# Editing a minibinder against a MoaD/ThiS family protein

The target is a MoaD/ThiS family protein from a Bacillota bacterium.

Target sequence: MKIEFLGLTRQAAGLVHLELAGVTVADVLQRLLASNPELKSHLFDGGRLRPDICILVNGRNIRYLDGEATPLDDDDTITIFRQVAGGAP

Starting binder: SKEQERQSIQDLIQGAKRAAKKFIKSDKEDDLAATHDWLELLVINLKGIGQEKKIDDSFDDILKFMKKNGASKKQIKKVKKSMKEVLKENA

Modelled complex:
């Protein structure tokens, strides 16, 4: 499937998109980190997906699907976006 | 930075526009649902950076884009309904 990076994650990845295989969102995220370990701190905090990371599968937010367990097909598009909502200054 | 915030908002506007253009071509409910979810992210992030007052302008920009790309009146009405739902759910 195609993985597309938007916002701050696009700058961190240094790529607009890439292609990976995976059977669930969780599987794709682990494969992404294996091939692009520099993304770990941008996507994860303490081994968990950062709460300000939004993931869409074919434009649908995974919170309306099965979350990280959402099954994927080879022709799916995954969009990864880090929300710009800041915390404290 | 503020430039990074602006670029992130522009990415969300472009994502909403891409989803809306797909909905214009397909007229499928799944493409409308994708448009809704992009609009929701746009609203959440504008509110998160303290720019709630720009939501209406961003929605108008997306609707103008849809009209320019041949959206029917029915399709415009459906996306306006999604915009109202997003605002209500994220008030």
């Amino acid at each position: 499937m195609k993985i597309e990076f938007l916002g701050l994650t696009r700058q961190a990845a240094g790529l607009v998109h890439l292609e990976l295989a995976g059977v669930t969102v969780a599987d794709v995220l682990q494969r992404l980190l294996a091939s692009n370990p520099e993304l770990k701190s941008h996507l994860f905090d303490g081994g968990r997906l950062r709460p300000d990371i939004c993931i869409l599968v074919n434009g649908r937010n995974i919170r309306y699907l099965d979350g990280e367990a959402t099954p994927l097909d080879d022709d799916d598009t995954i969009t990864i976006f880090r929300q710009v909502a800041g915390g404290a200054p | 930075s503020k430039e990074q915030e602006r670029q992130s908002i522009q990415d969300l506007i472009q994502g909403a526009k891409r989803a809306a253009k797909k909905f214009i071509k397909s007229d499928k409910e799944d493409d409308l649902a994708a448009t809704h979810d992009w609009l929701e992210l746009l609203v959440i992030n504008l509110k998160g950076i303290g720019q709630e007052k720009k939501i209406d302008d961003s929605f108008d920009d997306i609707l103008k884009f849809m009209k320019k790309n041949g959206a029917s009146k029915k399709q415009i009405k459906k996306v306006k309904k999604s915009m109202k739902e997003v605002l209500k759910e994220n008030a």

All structures and outcomes here were computed, not measured, so real binding may differ.

Round 1. Changing W to Y at position 38, in the binder's second helix, increased predicted affinity greatly. Tryptophan had packed against the target's L6, L56 and T79. Tyrosine kept only L56, and binder E40 lost its salt bridge to target R63. The smaller ring may have fitted more comfortably, but the contacts did not explain the gain. This became the running best.

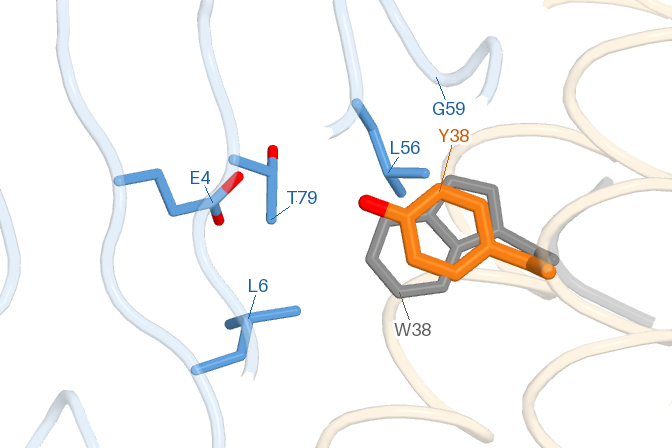
W to Y at position 38 near target L6, L56 and T79, with the old side chain gray, the new one orange and target residues blue. Dashes in these pictures mark polar contacts in a single prediction; the description keeps to bonds found in a majority of the models.

Round 2. With A to K at position 19, in the first helix, predicted affinity stayed about level. Alanine had made no consistent contact, and lysine only grazed the target's N58 and G59. Binder Y38 also picked up packing against target L6, to no evident benefit. The edit was dropped.

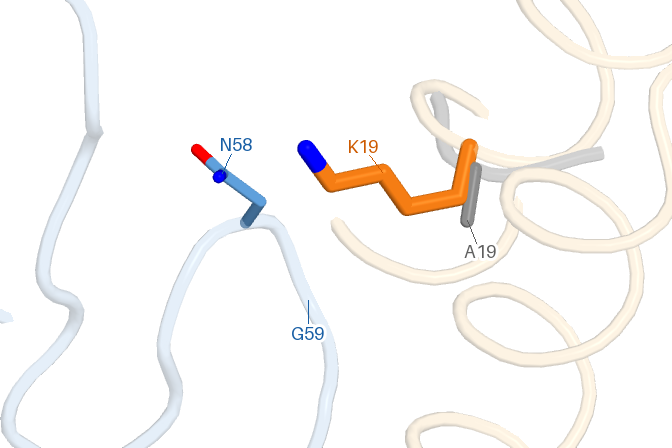
A to K at position 19, beside target N58 and G59.

Round 3. S to Q at position 8 decreased predicted affinity sharply. The small first-helix serine had rested against the target's F81, and with glutamine the complex could not be modelled with confidence. The longer side chain probably lacked room, and serine stayed.

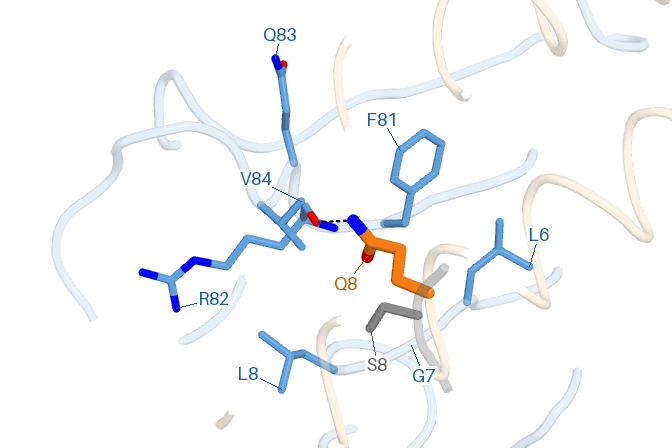
S to Q at position 8, near target G7, L8 and F81.

Round 4. Q to E at position 7 increased predicted affinity. This first-helix glutamine had only brushed the target's R10, whereas glutamate formed a hydrogen bond to target Q11. A carboxylate is a good acceptor for an amide's hydrogens, which may explain the gain. E7 joined the running best.

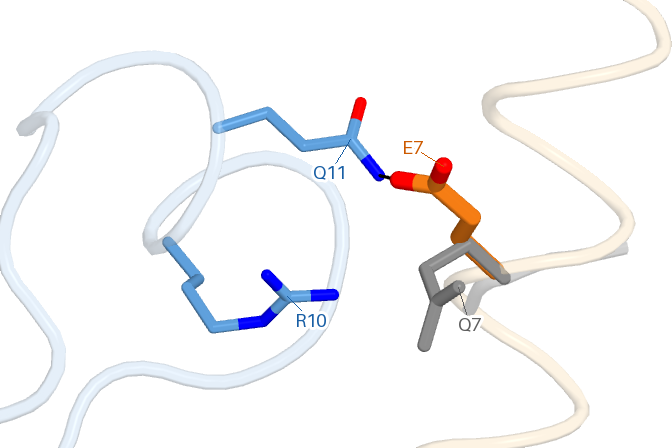
Q to E at position 7, with target R10 and Q11.

Round 5. Four edits came together: E to D at position 7, L to I at 12, L to A at 41 and I to V at 49. Predicted affinity decreased steeply, and no reliable binding arrangement emerged. The original residues had contacted the target's Q11, F81, C54 and L56, and V84, respectively. Shortening or reshaping them may have loosened the fit, though none could be singled out. All were discarded.

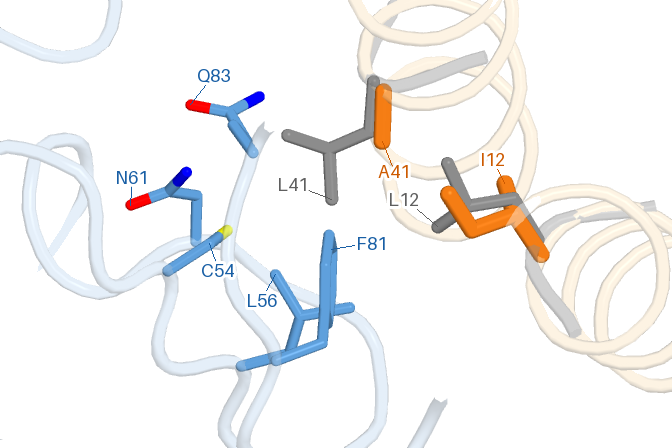
L to A at position 41 and L to I at 12, near target C54, L56 and F81.

Round 6. A to K at position 19, now alongside E7, again left predicted affinity essentially unchanged. Lysine reached the fringe of the target's N58 and G59, where alanine had no lasting contact. Such a light touch apparently added little, and the edit was set aside.

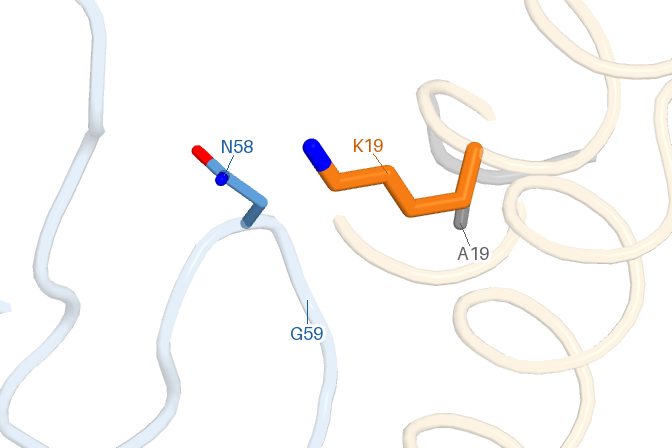
A to K at position 19, next to target N58 and G59.

Round 7. Replacing L with D at position 41 brought a large decrease in predicted affinity. This second-helix leucine had packed against the target's C54 and L56, while the aspartate variant had no dependable placement. Burying a charge against those nonpolar side chains would probably be costly, and leucine remained.

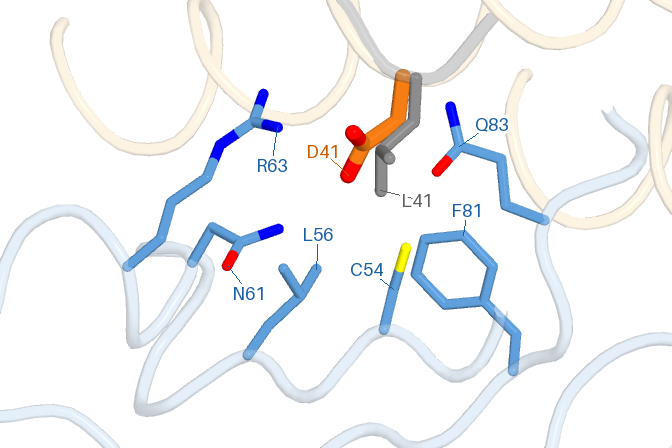
L to D at position 41, near target C54 and L56.

Round 8. L to W at position 41 also decreased predicted affinity heavily, leaving the binder's placement uncertain. Tryptophan is hydrophobic but much bulkier than leucine, so the patch at target C54 and L56 seemed to select for size as well as chemistry. The edit was rejected.

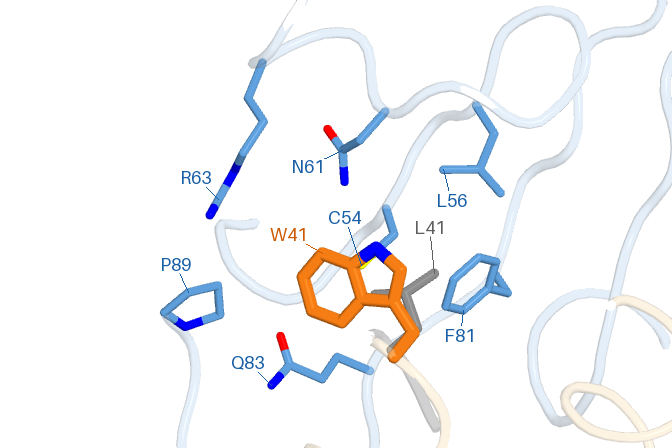
L to W at position 41, with target C54, L56 and F81.

Round 9. The edits were A to K at position 19, E to K at 29, A to L at 33 and H to K at 36. Predicted affinity increased. In the second helix, leucine packed against the target's R60 as alanine had, perhaps covering more of the arginine's nonpolar stem. K19 skimmed target N58 and G59, while positions 29 and 36 made no sustained contact before or after. K19 alone had been neutral, which pointed to the other edits or the combination. All four entered the running best.

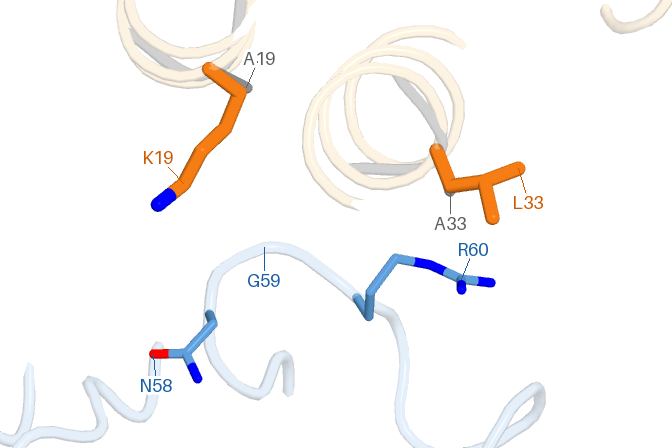
A to L at position 33 and A to K at 19, with target N58, G59 and R60.

Round 10. With I to F at position 49, predicted affinity decreased markedly. Both side chains packed against the target's V84, but in the variant binder N45 lost its own packing there. The larger ring may have disturbed how the second helix met this loop. Isoleucine was retained.

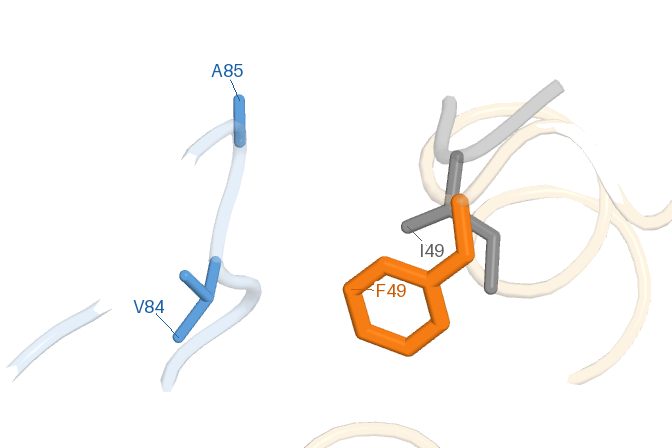
I to F at position 49, beside target V84 and A85.

Round 11. Combining S to N at position 8, K to A at 19, A to E at 34 and E to D at 40 decreased predicted affinity greatly. No trustworthy complex was obtained. Previously, S8 had touched target F81, A34 had sat against G59, and E40 had packed and hydrogen-bonded with Y64, while K19 made only glancing contact. Crowding at 8 or 34 and shorter reach at 40 were all plausible causes. None of the edits was kept.

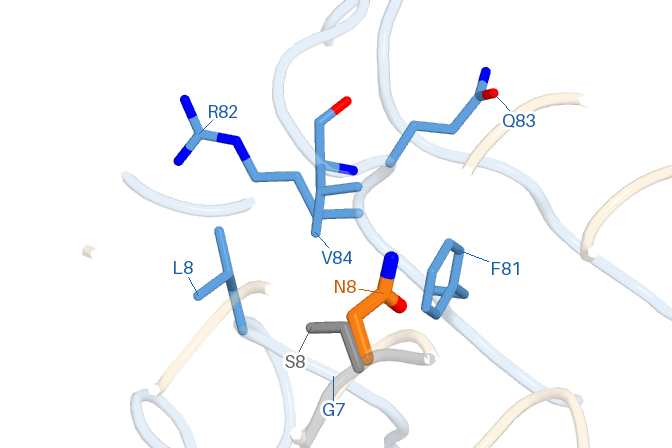
S to N at position 8, overlaid on the earlier design's pose near target L8 and F81.

Round 12. L to Y at position 12 caused a large decrease in predicted affinity. The first-helix leucine had packed against the target's F81, but the tyrosine variant could not be positioned reliably. Although aromatic rings often pair well, this one may have been too big for the space. Leucine stayed.

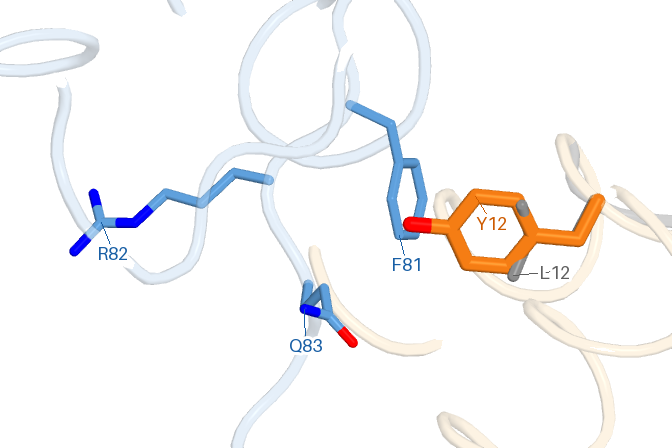
L to Y at position 12, overlaid on the earlier design's pose near target F81 and R82.

Round 13. A to G at position 34 decreased predicted affinity substantially. Alanine had nestled against the target's G59, whereas glycine scarcely reached G59 and R60. Binder K19 gained packing on G59 and a hydrogen bond to the target's N58 backbone, but binder E40 stopped packing against Y64. Losing the methyl group probably loosened the fit and may have weakened the helix, so alanine remained.

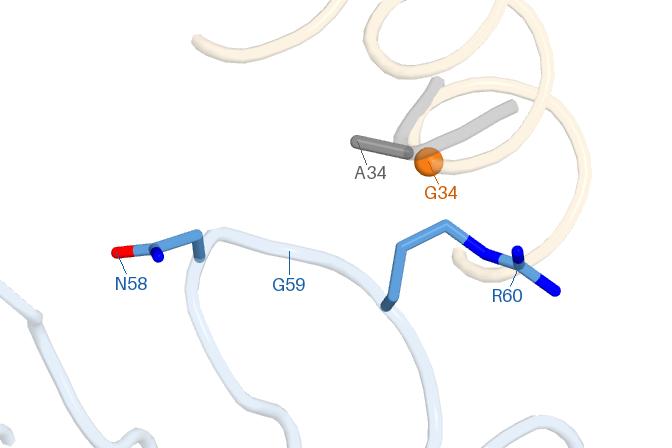
A to G at position 34, with target N58, G59 and R60.

Round 14. After S to W at position 8, predicted affinity decreased drastically and no convincing complex formed. As with glutamine, the result suggested that serine's place against target F81 was too tight for a larger residue. The edit was dropped.

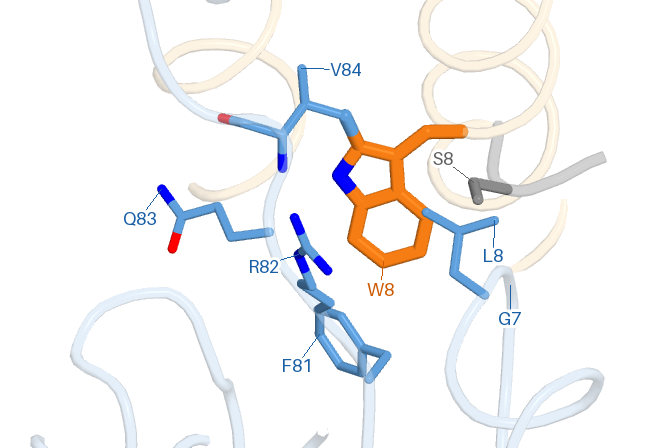
S to W at position 8, near target G7, L8 and F81.

Round 15. This round joined S to Q at position 8, L to K at 33, A to D at 34 and E to L at 40. Predicted affinity decreased sharply, with the binding geometry left unresolved. The replaced residues had contacted the target's F81, R60, G59 and Y64, respectively. Q8 alone had been very damaging in round 3 and might have sufficed here, so little could be learned about the others. The running best stood.

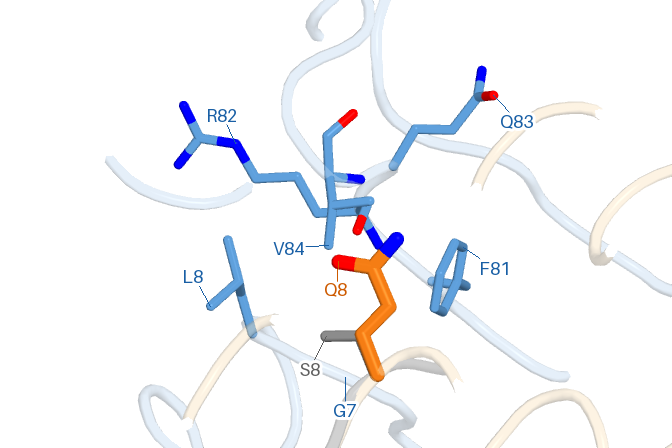
S to Q at position 8, overlaid on the earlier design's pose near target F81 and V84.

Round 16. Y to E at position 38 decreased predicted affinity by a wide margin. Tyrosine had packed against the target's L56, and glutamate yielded no credible arrangement. A charged group was probably a poor substitute for a ring on this nonpolar surface. Tyrosine was kept.

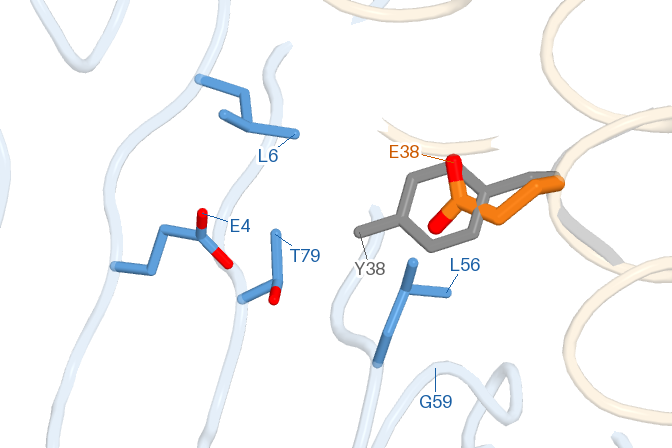
Y to E at position 38, overlaid on the earlier design's pose near target L6, L56 and T79.

Round 17. A large decrease in predicted affinity followed D to P at position 37, and the complex became uncertain. Aspartate had formed a salt bridge with the target's R60, hydrogen-bonded to the N61 backbone and packed against R60 and Y64. Proline could supply neither polar interaction and may also have kinked the second helix. It was discarded.

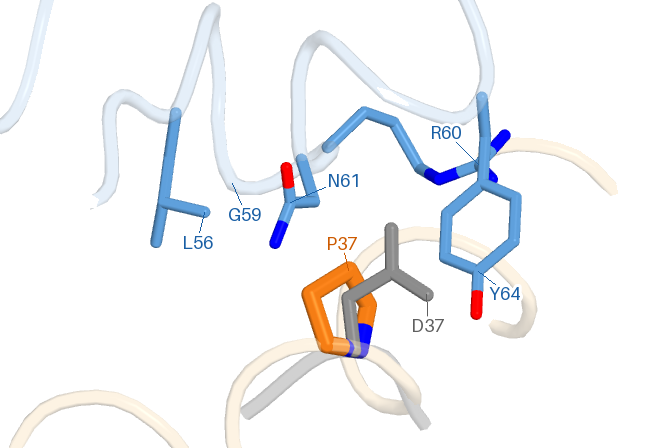
D to P at position 37, overlaid on the earlier design's pose near target R60, N61 and Y64.

Round 18. Swapping L for R at position 12 decreased predicted affinity severely. Leucine's packing against target F81 gave way to a complex too uncertain to interpret. Arginine is long and charged, and together with the tyrosine result this suggested a need for a compact hydrophobic residue. The edit was not adopted.

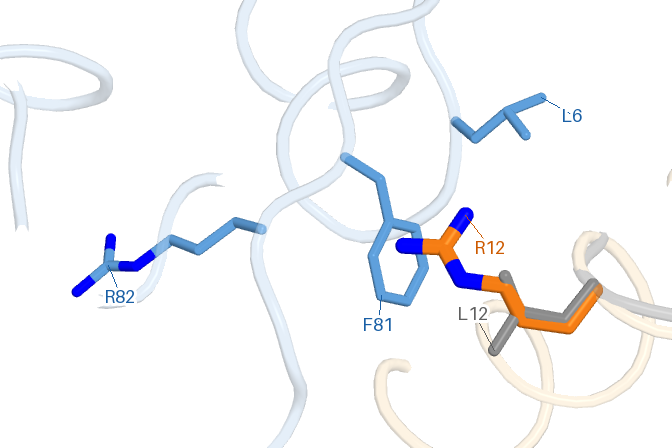
L to R at position 12, overlaid on the earlier design's pose near target L6, F81 and R82.

The best design overall came from round 9, with E7, K19, K29, L33, K36 and Y38 in place of the starting residues. Its interface was modelled confidently, and its predicted affinity was far above the starting binder's.

Final binder: SKEQERESIQDLIQGAKRKAKKFIKSDKKDDLLATKDYLELLVINLKGIGQEKKIDDSFDDILKFMKKNGASKKQIKKVKKSMKEVLKENA

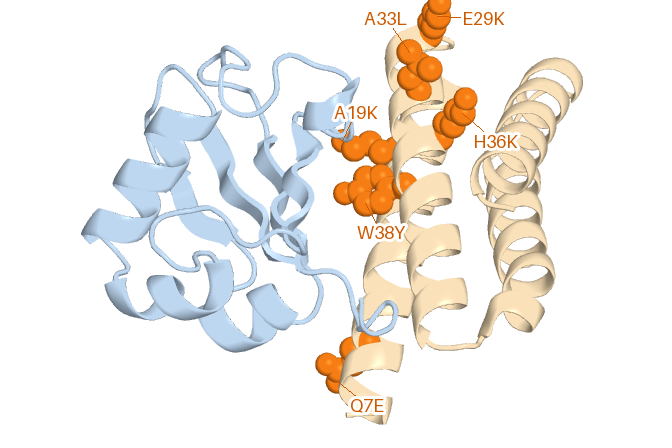
The final complex, with the target pale blue, the binder pale orange and side chains that differ from the start as orange spheres.

For this target, the predictions favored closely fitted side chains on its nonpolar surface: binder L12 and a small S8 against F81, L41 against C54 and L56, Y38 against L56, and I49 against V84. Binder A34 suited the close approach to target G59, and L33 on target R60 was favored as part of a group.

Around that core, the predictions favored acidic binder residues: E7 for the target's Q11, and D37 for its R60 and N61 backbone. Binder E40 also bonded to target Y64, but was edited only in combinations. Other modelled contacts went untested, including binder Q4 with target Q11, D11 with R10, R18 with E4, and N45 with F81, Q83 and V84.

The predictions argued against extra bulk at binder positions 8, 12, 41 and 49, charged replacements at 12, 38 and 41, glycine at 34 and proline at 37.